# A nanobody against a Paenibacillus antitoxin-like domain

The target is the antitoxin Xre/MbcA/ParS-like toxin-binding domain-containing protein from Paenibacillus.

Target sequence: MRDIYLKEFKPENWANMVQIYQERYAQVDPAIRAKVVESKIPKEIQIVLLPDMGEYLLTWMDRKVPALGNETPLDYLKSEEGTKALKAAILRMPR

Starting nanobody, numbered sequentially along the chain: EVQLVESGGRLVRTGGSLRLSCAASGRTDSIEALGWFRQAPGKEREVVAAINIVFDWPWHADFVKGRFTISRDNAKNTVYLQMNSLKPEDTAVYYCAASTGDTLIGDYDYWGQGTQVTVSS

Modelled complex:
Amino acid sequence: MRDIYLKEFKPENWANMVQIYQERYAQVDPAIRAKVVESKIPKEIQIVLLPDMGEYLLTWMDRKVPALGNETPLDYLKSEEGTKALKAAILRMPR
Amino acid sequence: EVQLVESGGRLVRTGGSLRLSCAASGRTDSIEALGWFRQAPGKEREVVAAINIVFDWPWHADFVKGRFTISRDNAKNTVYLQMNSLKPEDTAVYYCAASTGDTLIGDYDYWGQGTQVTVSS
Repeated sequence: MRDIYLKEFKPENWANMVQIYQERYAQVDPAIRAKVVESKIPKEIQIVLLPDMGEYLLTWMDRKVPALGNETPLDYLKSEEGTKALKAAILRMPR
Repeated sequence: EVQLVESGGRLVRTGGSLRLSCAASGRTDSIEALGWFRQAPGKEREVVAAINIVFDWPWHADFVKGRFTISRDNAKNTVYLQMNSLKPEDTAVYYCAASTGDTLIGDYDYWGQGTQVTVSS
């Protein structure tokens, strides 16, 4: 799964998604944002996922996800290539 | 090929709570998402909550956030809708639905018969 996502990753698509989510992220309950800010989740991923997932984001980061080949998002974040792959996977999430 | 059976709908008072269940059977290995929809008289059917099994991602419509929670037990083919702080405007027939395609709030392939939820003043 990682290699497929890594090949799909286009930085301009990710940057555009982050920009689209900026206003929605600013509208998230400040108490919820404060909980996630203390995590090691990269800021751009917080911006894109927190508006839709809320606090569940913290739980999701450590769950084995079928779309990630039953690895966790935290496992992906252990490397730069894994981080790019995770961003590509996030771009594929149904919205 | 996929059968969905809802249960748990009944009459409750405003402010009350209710838990709906949906059991999926048949060719359930092809299911990628499960959802709860509702339709009130004279209104279009609307998505209430859904869970994408492939991404392990629950989703809730804004009008129910904080009040309703979709969940799935360890048997991935049963889905629940916990409804709290019920209001008269939540009165509707609630449908369980399943998708075999890559969707969350779009068209779903399989539908249950529905369960009536009525919230009295």

All structures and binding outcomes here are a model's predictions, and none has been measured.

## CDR2 against target Tyr56, Arg63 and Ala67

The first variant takes binder Asp56 to Ser and Pro58 to Val. Asp56 forms a salt bridge with target Arg63 and hydrogen-bonds to target Tyr56, against which Pro58 rests. The pair is predicted to impair binding, so the start remains the incumbent, the design to beat. No reliable pose emerges, though the lost charge is a plausible cause.

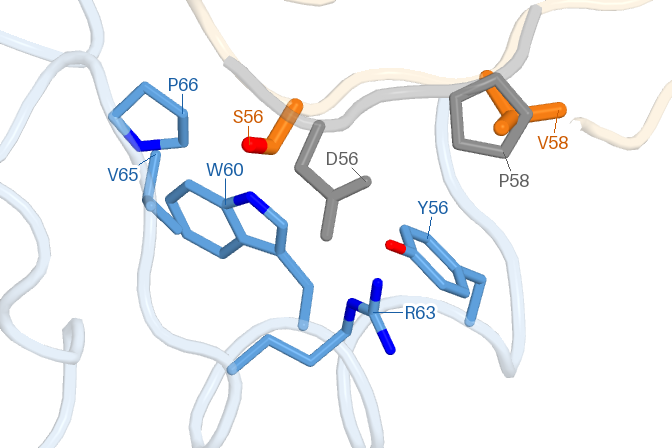
Asp56 to Ser and Pro58 to Val, overlaid on the incumbent's pose near target Tyr56 and Arg63, with old side chains gray, new ones orange and target residues blue. Only one of the repeated predictions is pictured each time, with dashes for its possible hydrogen bonds; the text counts only contacts that most of the models share.

Next come Phe55 to Tyr and Asp56 to Asn. Binder Phe55 lies against target Ala67, Arg92, Met93 and Pro94, its backbone hydrogen-bonded to Trp60. By the model, this variant is less likely to bind. Its placement is uncertain, but neutral Asn cannot keep the salt bridge.

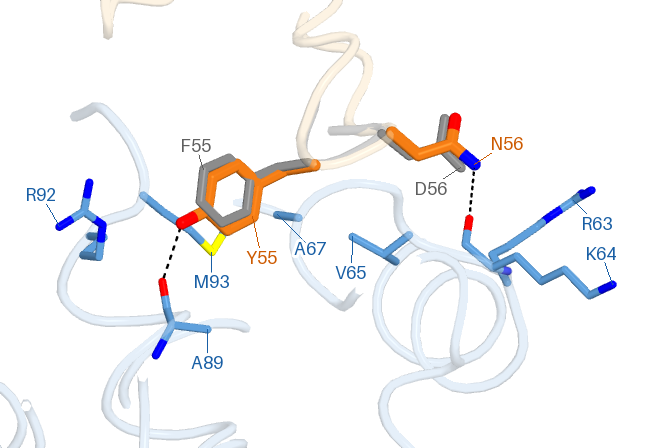
Phe55 to Tyr and Asp56 to Asn, with target Arg63, Ala67 and Met93.

Ile53 to Tyr and Val54 to Met alter a residue grazing target Pro66 and one bonded backbone to backbone with target Ala67. Predicted binding is essentially unchanged, and the incumbent stays. Met54 keeps that hydrogen bond, which needs no particular side chain, and reaches Pro66, while binder Leu104 meets target Pro94.

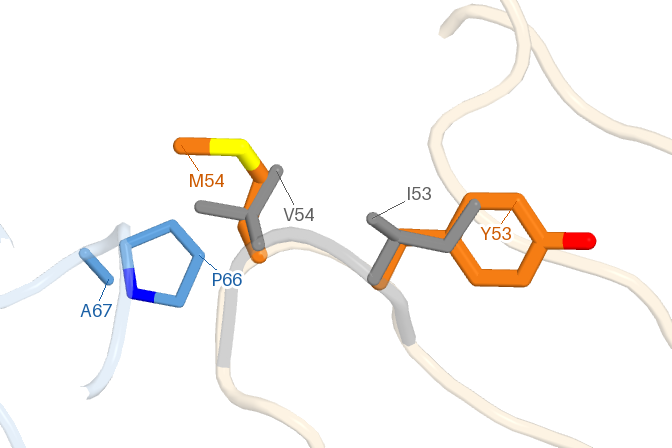
Ile53 to Tyr and Val54 to Met beside target Pro66 and Ala67.

Asp56 to Ser alone replaces the partner of target Arg63 and Tyr56. The modelled interface deteriorates sharply, leaving no trustworthy pose. Serine is short and neutral, which points to the carboxylate as an anchor. Why the loss is milder alongside Val58 is unexplained.

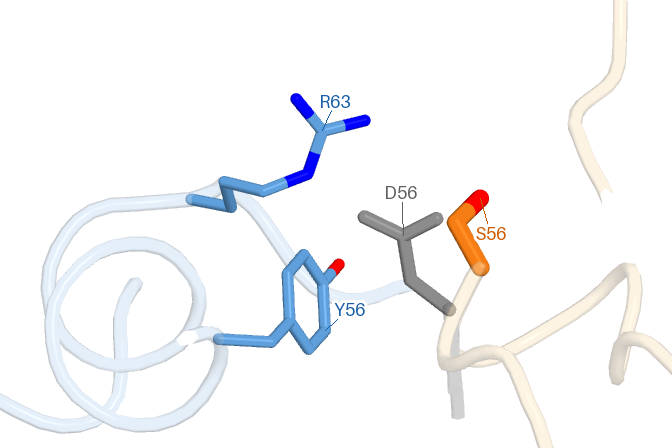
Asp56 to Ser, overlaid on the incumbent's pose with target Tyr56 and Arg63.

Phe55 to Tyr, at the ring lying on target Met93 and Pro94, now comes with Ile105 to Lys, at a CDR3 position just brushing target Arg95. This variant is predicted to bind better and becomes the incumbent. Tyr55 keeps the old contacts except Arg92, Lys105 stays marginal, and binder Asp102 settles onto Pro94. Neither mutation can be credited alone, but Asn56 now looks the likelier liability in the earlier Tyr55 pairing.

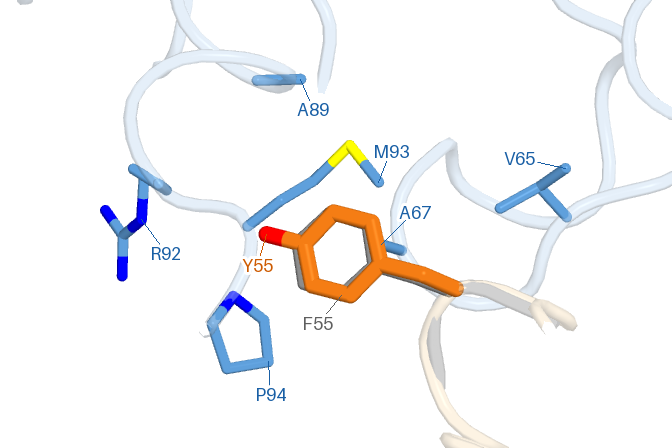
Phe55 to Tyr among target Ala67, Ala89, Met93 and Pro94.

Tyr55 to Val and Asp56 to Met replace that ring and the acid facing target Arg63. Together they are predicted to destabilize the complex severely. The model cannot place the binder with confidence, probably because both aromatic surface and charge pairing are gone.

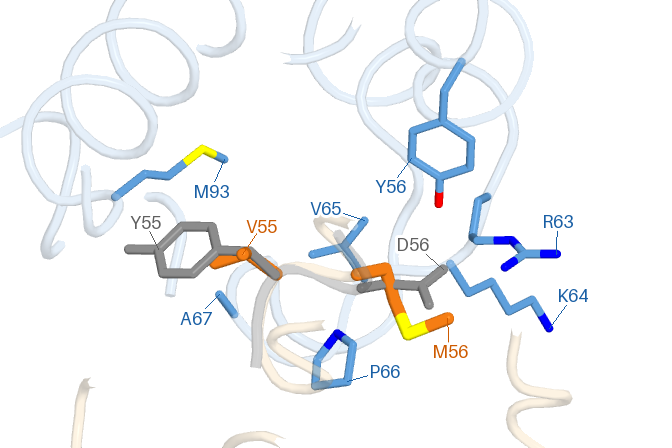
Tyr55 to Val and Asp56 to Met near target Tyr56, Arg63 and Met93.

Tyr55 to Ile and Pro58 to Phe change residues resting on target Met93 and Tyr56, respectively. Binding is far less likely, by the model, and the pose is unresolved. Branched Ile may cover less surface than a flat ring, or losing proline may loosen the loop.

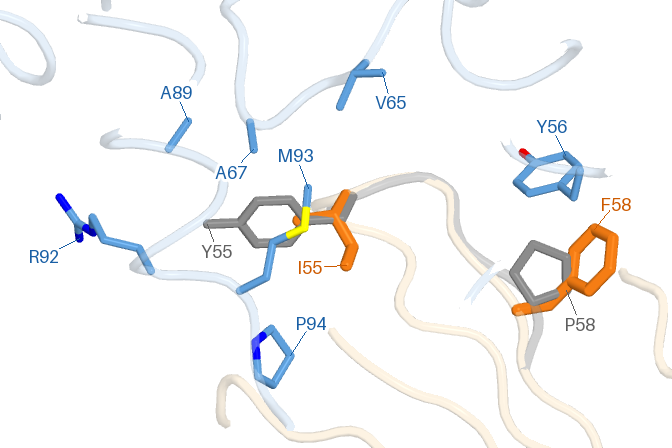
Tyr55 to Ile and Pro58 to Phe, with target Tyr56, Met93 and Pro94.

## CDR3 at target Pro94

Asp102 to Gly removes a side chain lying against target Pro94. The variant is predicted to bind worse. Gly102 hardly reaches the proline, and binder Asp56 loses its backbone bond to target Tyr56. New contacts, from binder Trp57 to target Leu49 and binder Asn74 to target Arg63, apparently do not compensate.

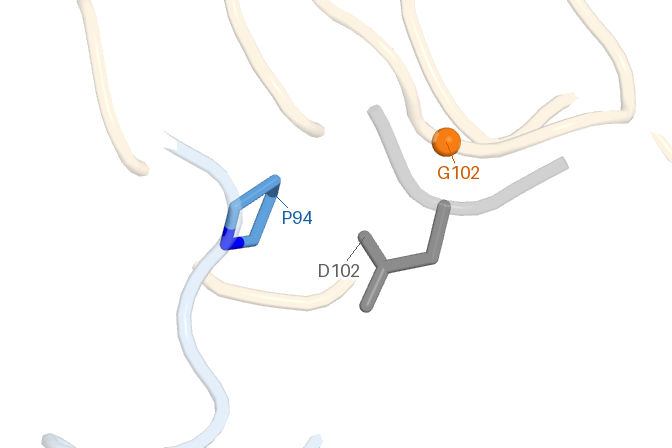
Asp102 to Gly beside target Pro94.

Asp102 to Thr is paired with Thr103 to Val, at a neighbour that only skims the same proline. The modelled interface improves, and both mutations are carried forward. Local contacts look much as before, but binder Tyr55 gains a hydrogen bond to the backbone of target Ala89. Removing a charge from beside a nonpolar ring may help, though Val103 could also contribute.

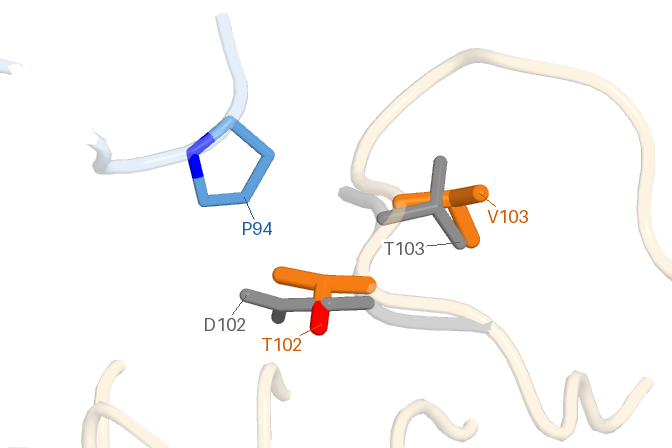
Asp102 to Thr and Thr103 to Val at target Pro94.

Thr102 to Asn changes that Pro94 contact alone. It is predicted to stabilize the complex, giving a new incumbent. Asn102 stays against the proline, and binder Lys105 now lies along target Arg95. The amide may seat the loop better, although no new hydrogen bond accounts for it.

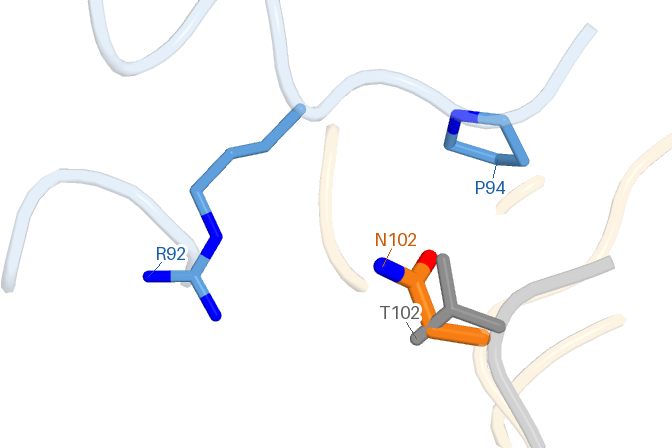
Thr102 to Asn with target Arg92 and Pro94.

## Both loops, from target Asp52 to Arg95

Asp56 to Gln and Asn102 to Val change the partners of target Arg63 and Pro94. This variant is predicted to bind much worse. Gln56 keeps the backbone bond to target Tyr56 and touches Arg63 and Pro66, while Val102 still meets Pro94. The missing salt bridge is the likeliest cause, though binder Tyr55 also loses its packing against target Ala89.

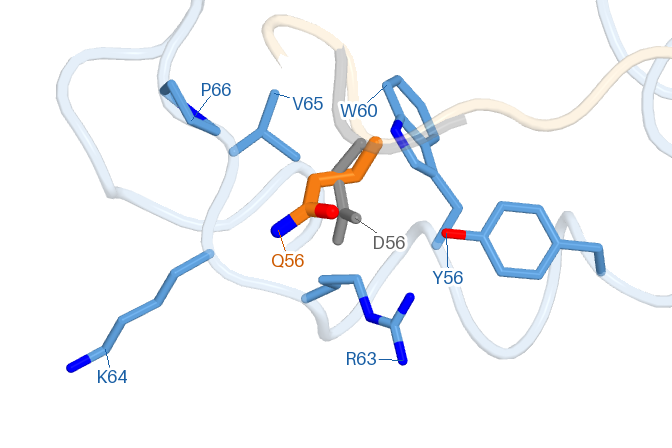
Asp56 to Gln among target Tyr56, Arg63 and Pro66.

Asp56 to Phe and Val103 to Tyr put rings at the Arg63 salt bridge and at the fringe of target Pro94. The modelled interface deteriorates greatly, with no dependable pose. A bulky hydrophobe presumably suits that charged site poorly, and the share due to Tyr103 is unknown.

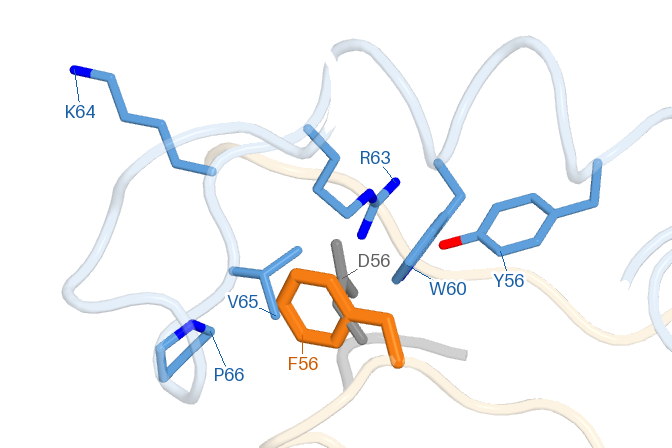
Asp56 to Phe near target Tyr56, Trp60 and Arg63.

Trp59 to Met and Leu104 to Ala affect a residue glancing off target Asp52 and one spanning target Pro94 and Arg95. They are predicted to impair binding heavily. No convincing pose results, but alanine is probably too short to cover what leucine does, and Trp59 may support CDR2 itself.

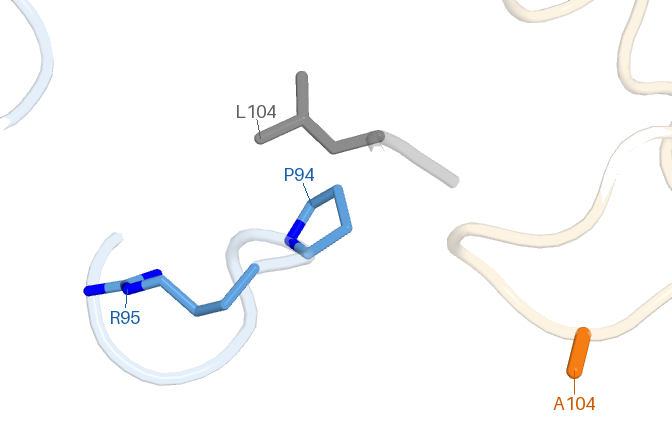
Leu104 to Ala, overlaid on the incumbent's pose with target Pro94 and Arg95.

Trp57 to Phe comes with Leu104 to Ile. Binder Trp57 spreads across target Asp52, Met53, Tyr56 and Met93. By the model, the variant is less likely to bind. Phe57 gives up Asp52, and both Ile104 and Lys105 lack contact with target Arg95, suggesting that reach and shape matter beyond hydrophobicity.

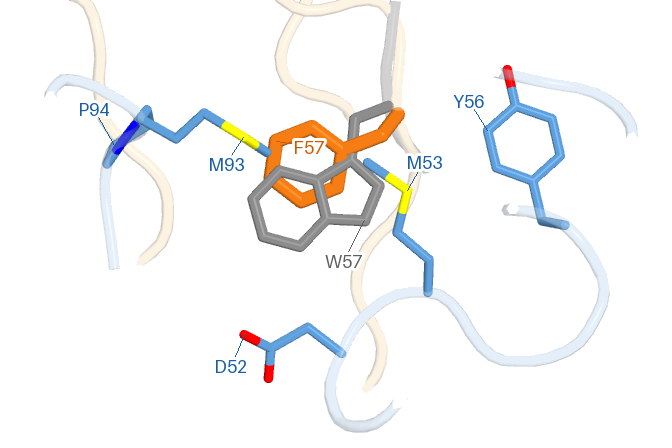
Trp57 to Phe against target Asp52, Met53, Tyr56 and Met93.

The same two contact positions next take Trp57 to Gln and Leu104 to Val. A large destabilization is predicted. Gln57 retains only the target methionines, and Val104 only Pro94. Binder Tyr55 leaves target Ala89, hydrogen bonds rearrange around target Tyr56 and Arg63, and binder Lys65 nears the like-charged target Arg24. The smaller side chains may let the whole binder shift.

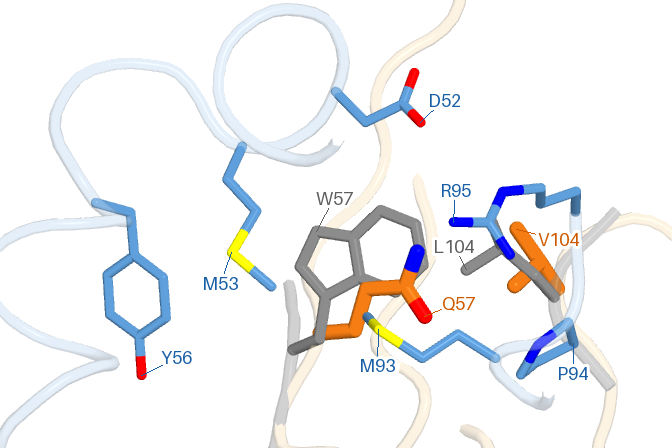
Trp57 to Gln and Leu104 to Val, with target Met53, Met93, Pro94 and Arg95.

Asn102 to Asp restores the starting residue against target Pro94. Predicted binding is far worse. That contact survives and binder Asp56 gains a hydrogen bond to target Tyr56, but Leu104 and Lys105 come off target Arg95, and Tyr55 no longer packs against target Ala89. Since Asp and Asn are nearly identical in shape, the cost may lie in desolvating a charge or losing a hydrogen-bond donor.

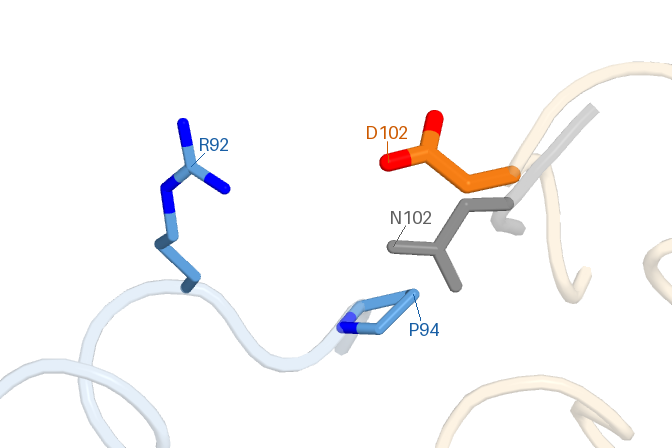
Asn102 to Asp beside target Arg92 and Pro94.

Asn52 to Leu alters a faint contact with target Pro94, while Asp56 to Glu lengthens the acid facing target Arg63. The model finds binding much less likely. Glu56 keeps the salt bridge, Leu52 stays peripheral, and binder Trp57 and Pro58 gain contacts, yet Tyr55 loses target Ala89 and Asn102 loses Pro94. Either mutation could be displacing the loops.

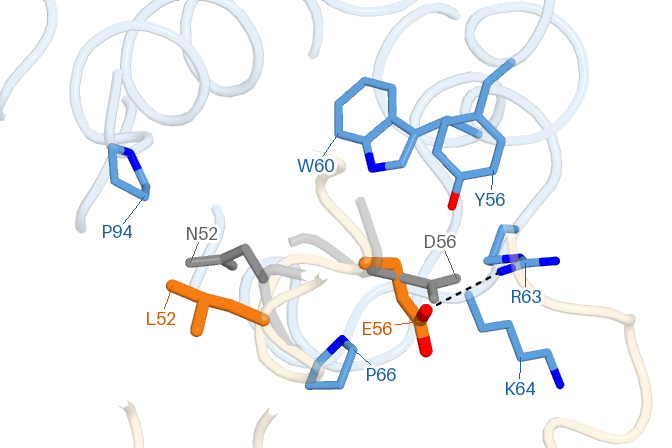
Asn52 to Leu and Asp56 to Glu, with target Tyr56, Arg63 and Pro94.

Asn102 to Tyr puts a ring where the amide meets target Pro94. This is predicted to impair binding strongly. Tyr102 touches target Arg92 as well as Pro94, but Leu104 and Lys105 lose target Arg95, as though the bulk levers CDR3 away.

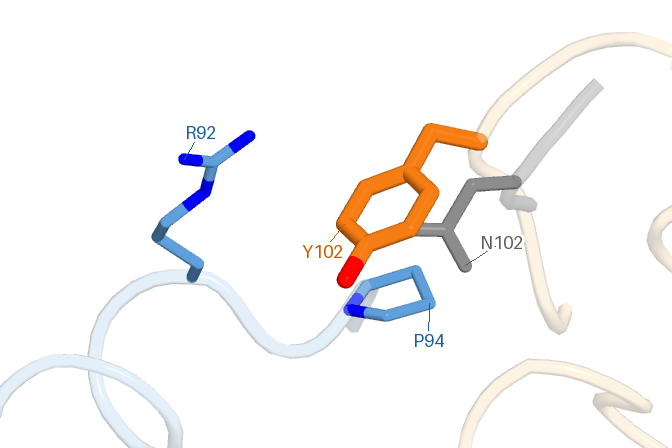
Asn102 to Tyr with target Arg92 and Pro94.

## The whole interface

The best design carries Phe55 to Tyr, Asp102 to Asn, Thr103 to Val and Ile105 to Lys, and is predicted to bind far better than the start, with a confidently modelled interface.

Final sequence: EVQLVESGGRLVRTGGSLRLSCAASGRTDSIEALGWFRQAPGKEREVVAAINIVYDWPWHADFVKGRFTISRDNAKNTVYLQMNSLKPEDTAVYYCAASTGNVLKGDYDYWGQGTQVTVSS

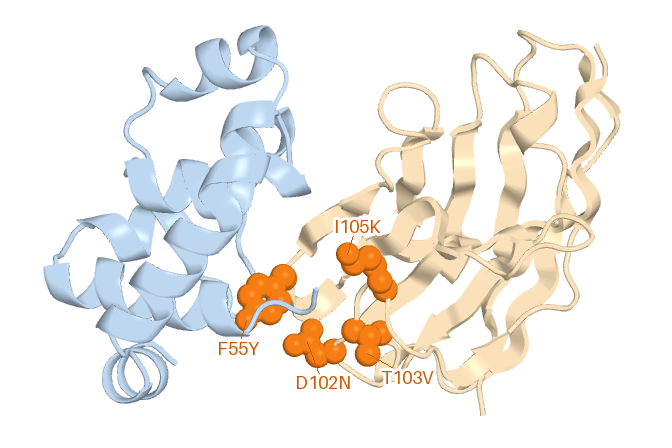
The final complex, with the target pale blue, the binder pale orange and side chains that differ from the start as orange spheres.

The predictions favor a binder anchored through CDR2, with Asp56 pairing with target Arg63 between two aromatic residues. Tyr55 covers target Ala67, Ala89, Met93 and Pro94, while the broad Trp57 ring spans target Asp52, Met53, Tyr56 and Met93. Binder Pro58 rests on target Tyr56, and position 54 bonds through its backbone, appearing to tolerate Val or Met.

In CDR3, they favor a modest, neutral Asn102 against target Pro94, with Leu104 and Lys105 reaching target Arg95. They disfavor Gly, Asp or Tyr at 102, and variants with aliphatic residues at 55 or smaller ones at 57 and 104, although the evidence at those three positions comes from paired mutations. Every variant replacing Asp56, even with Glu, is predicted to bind worse.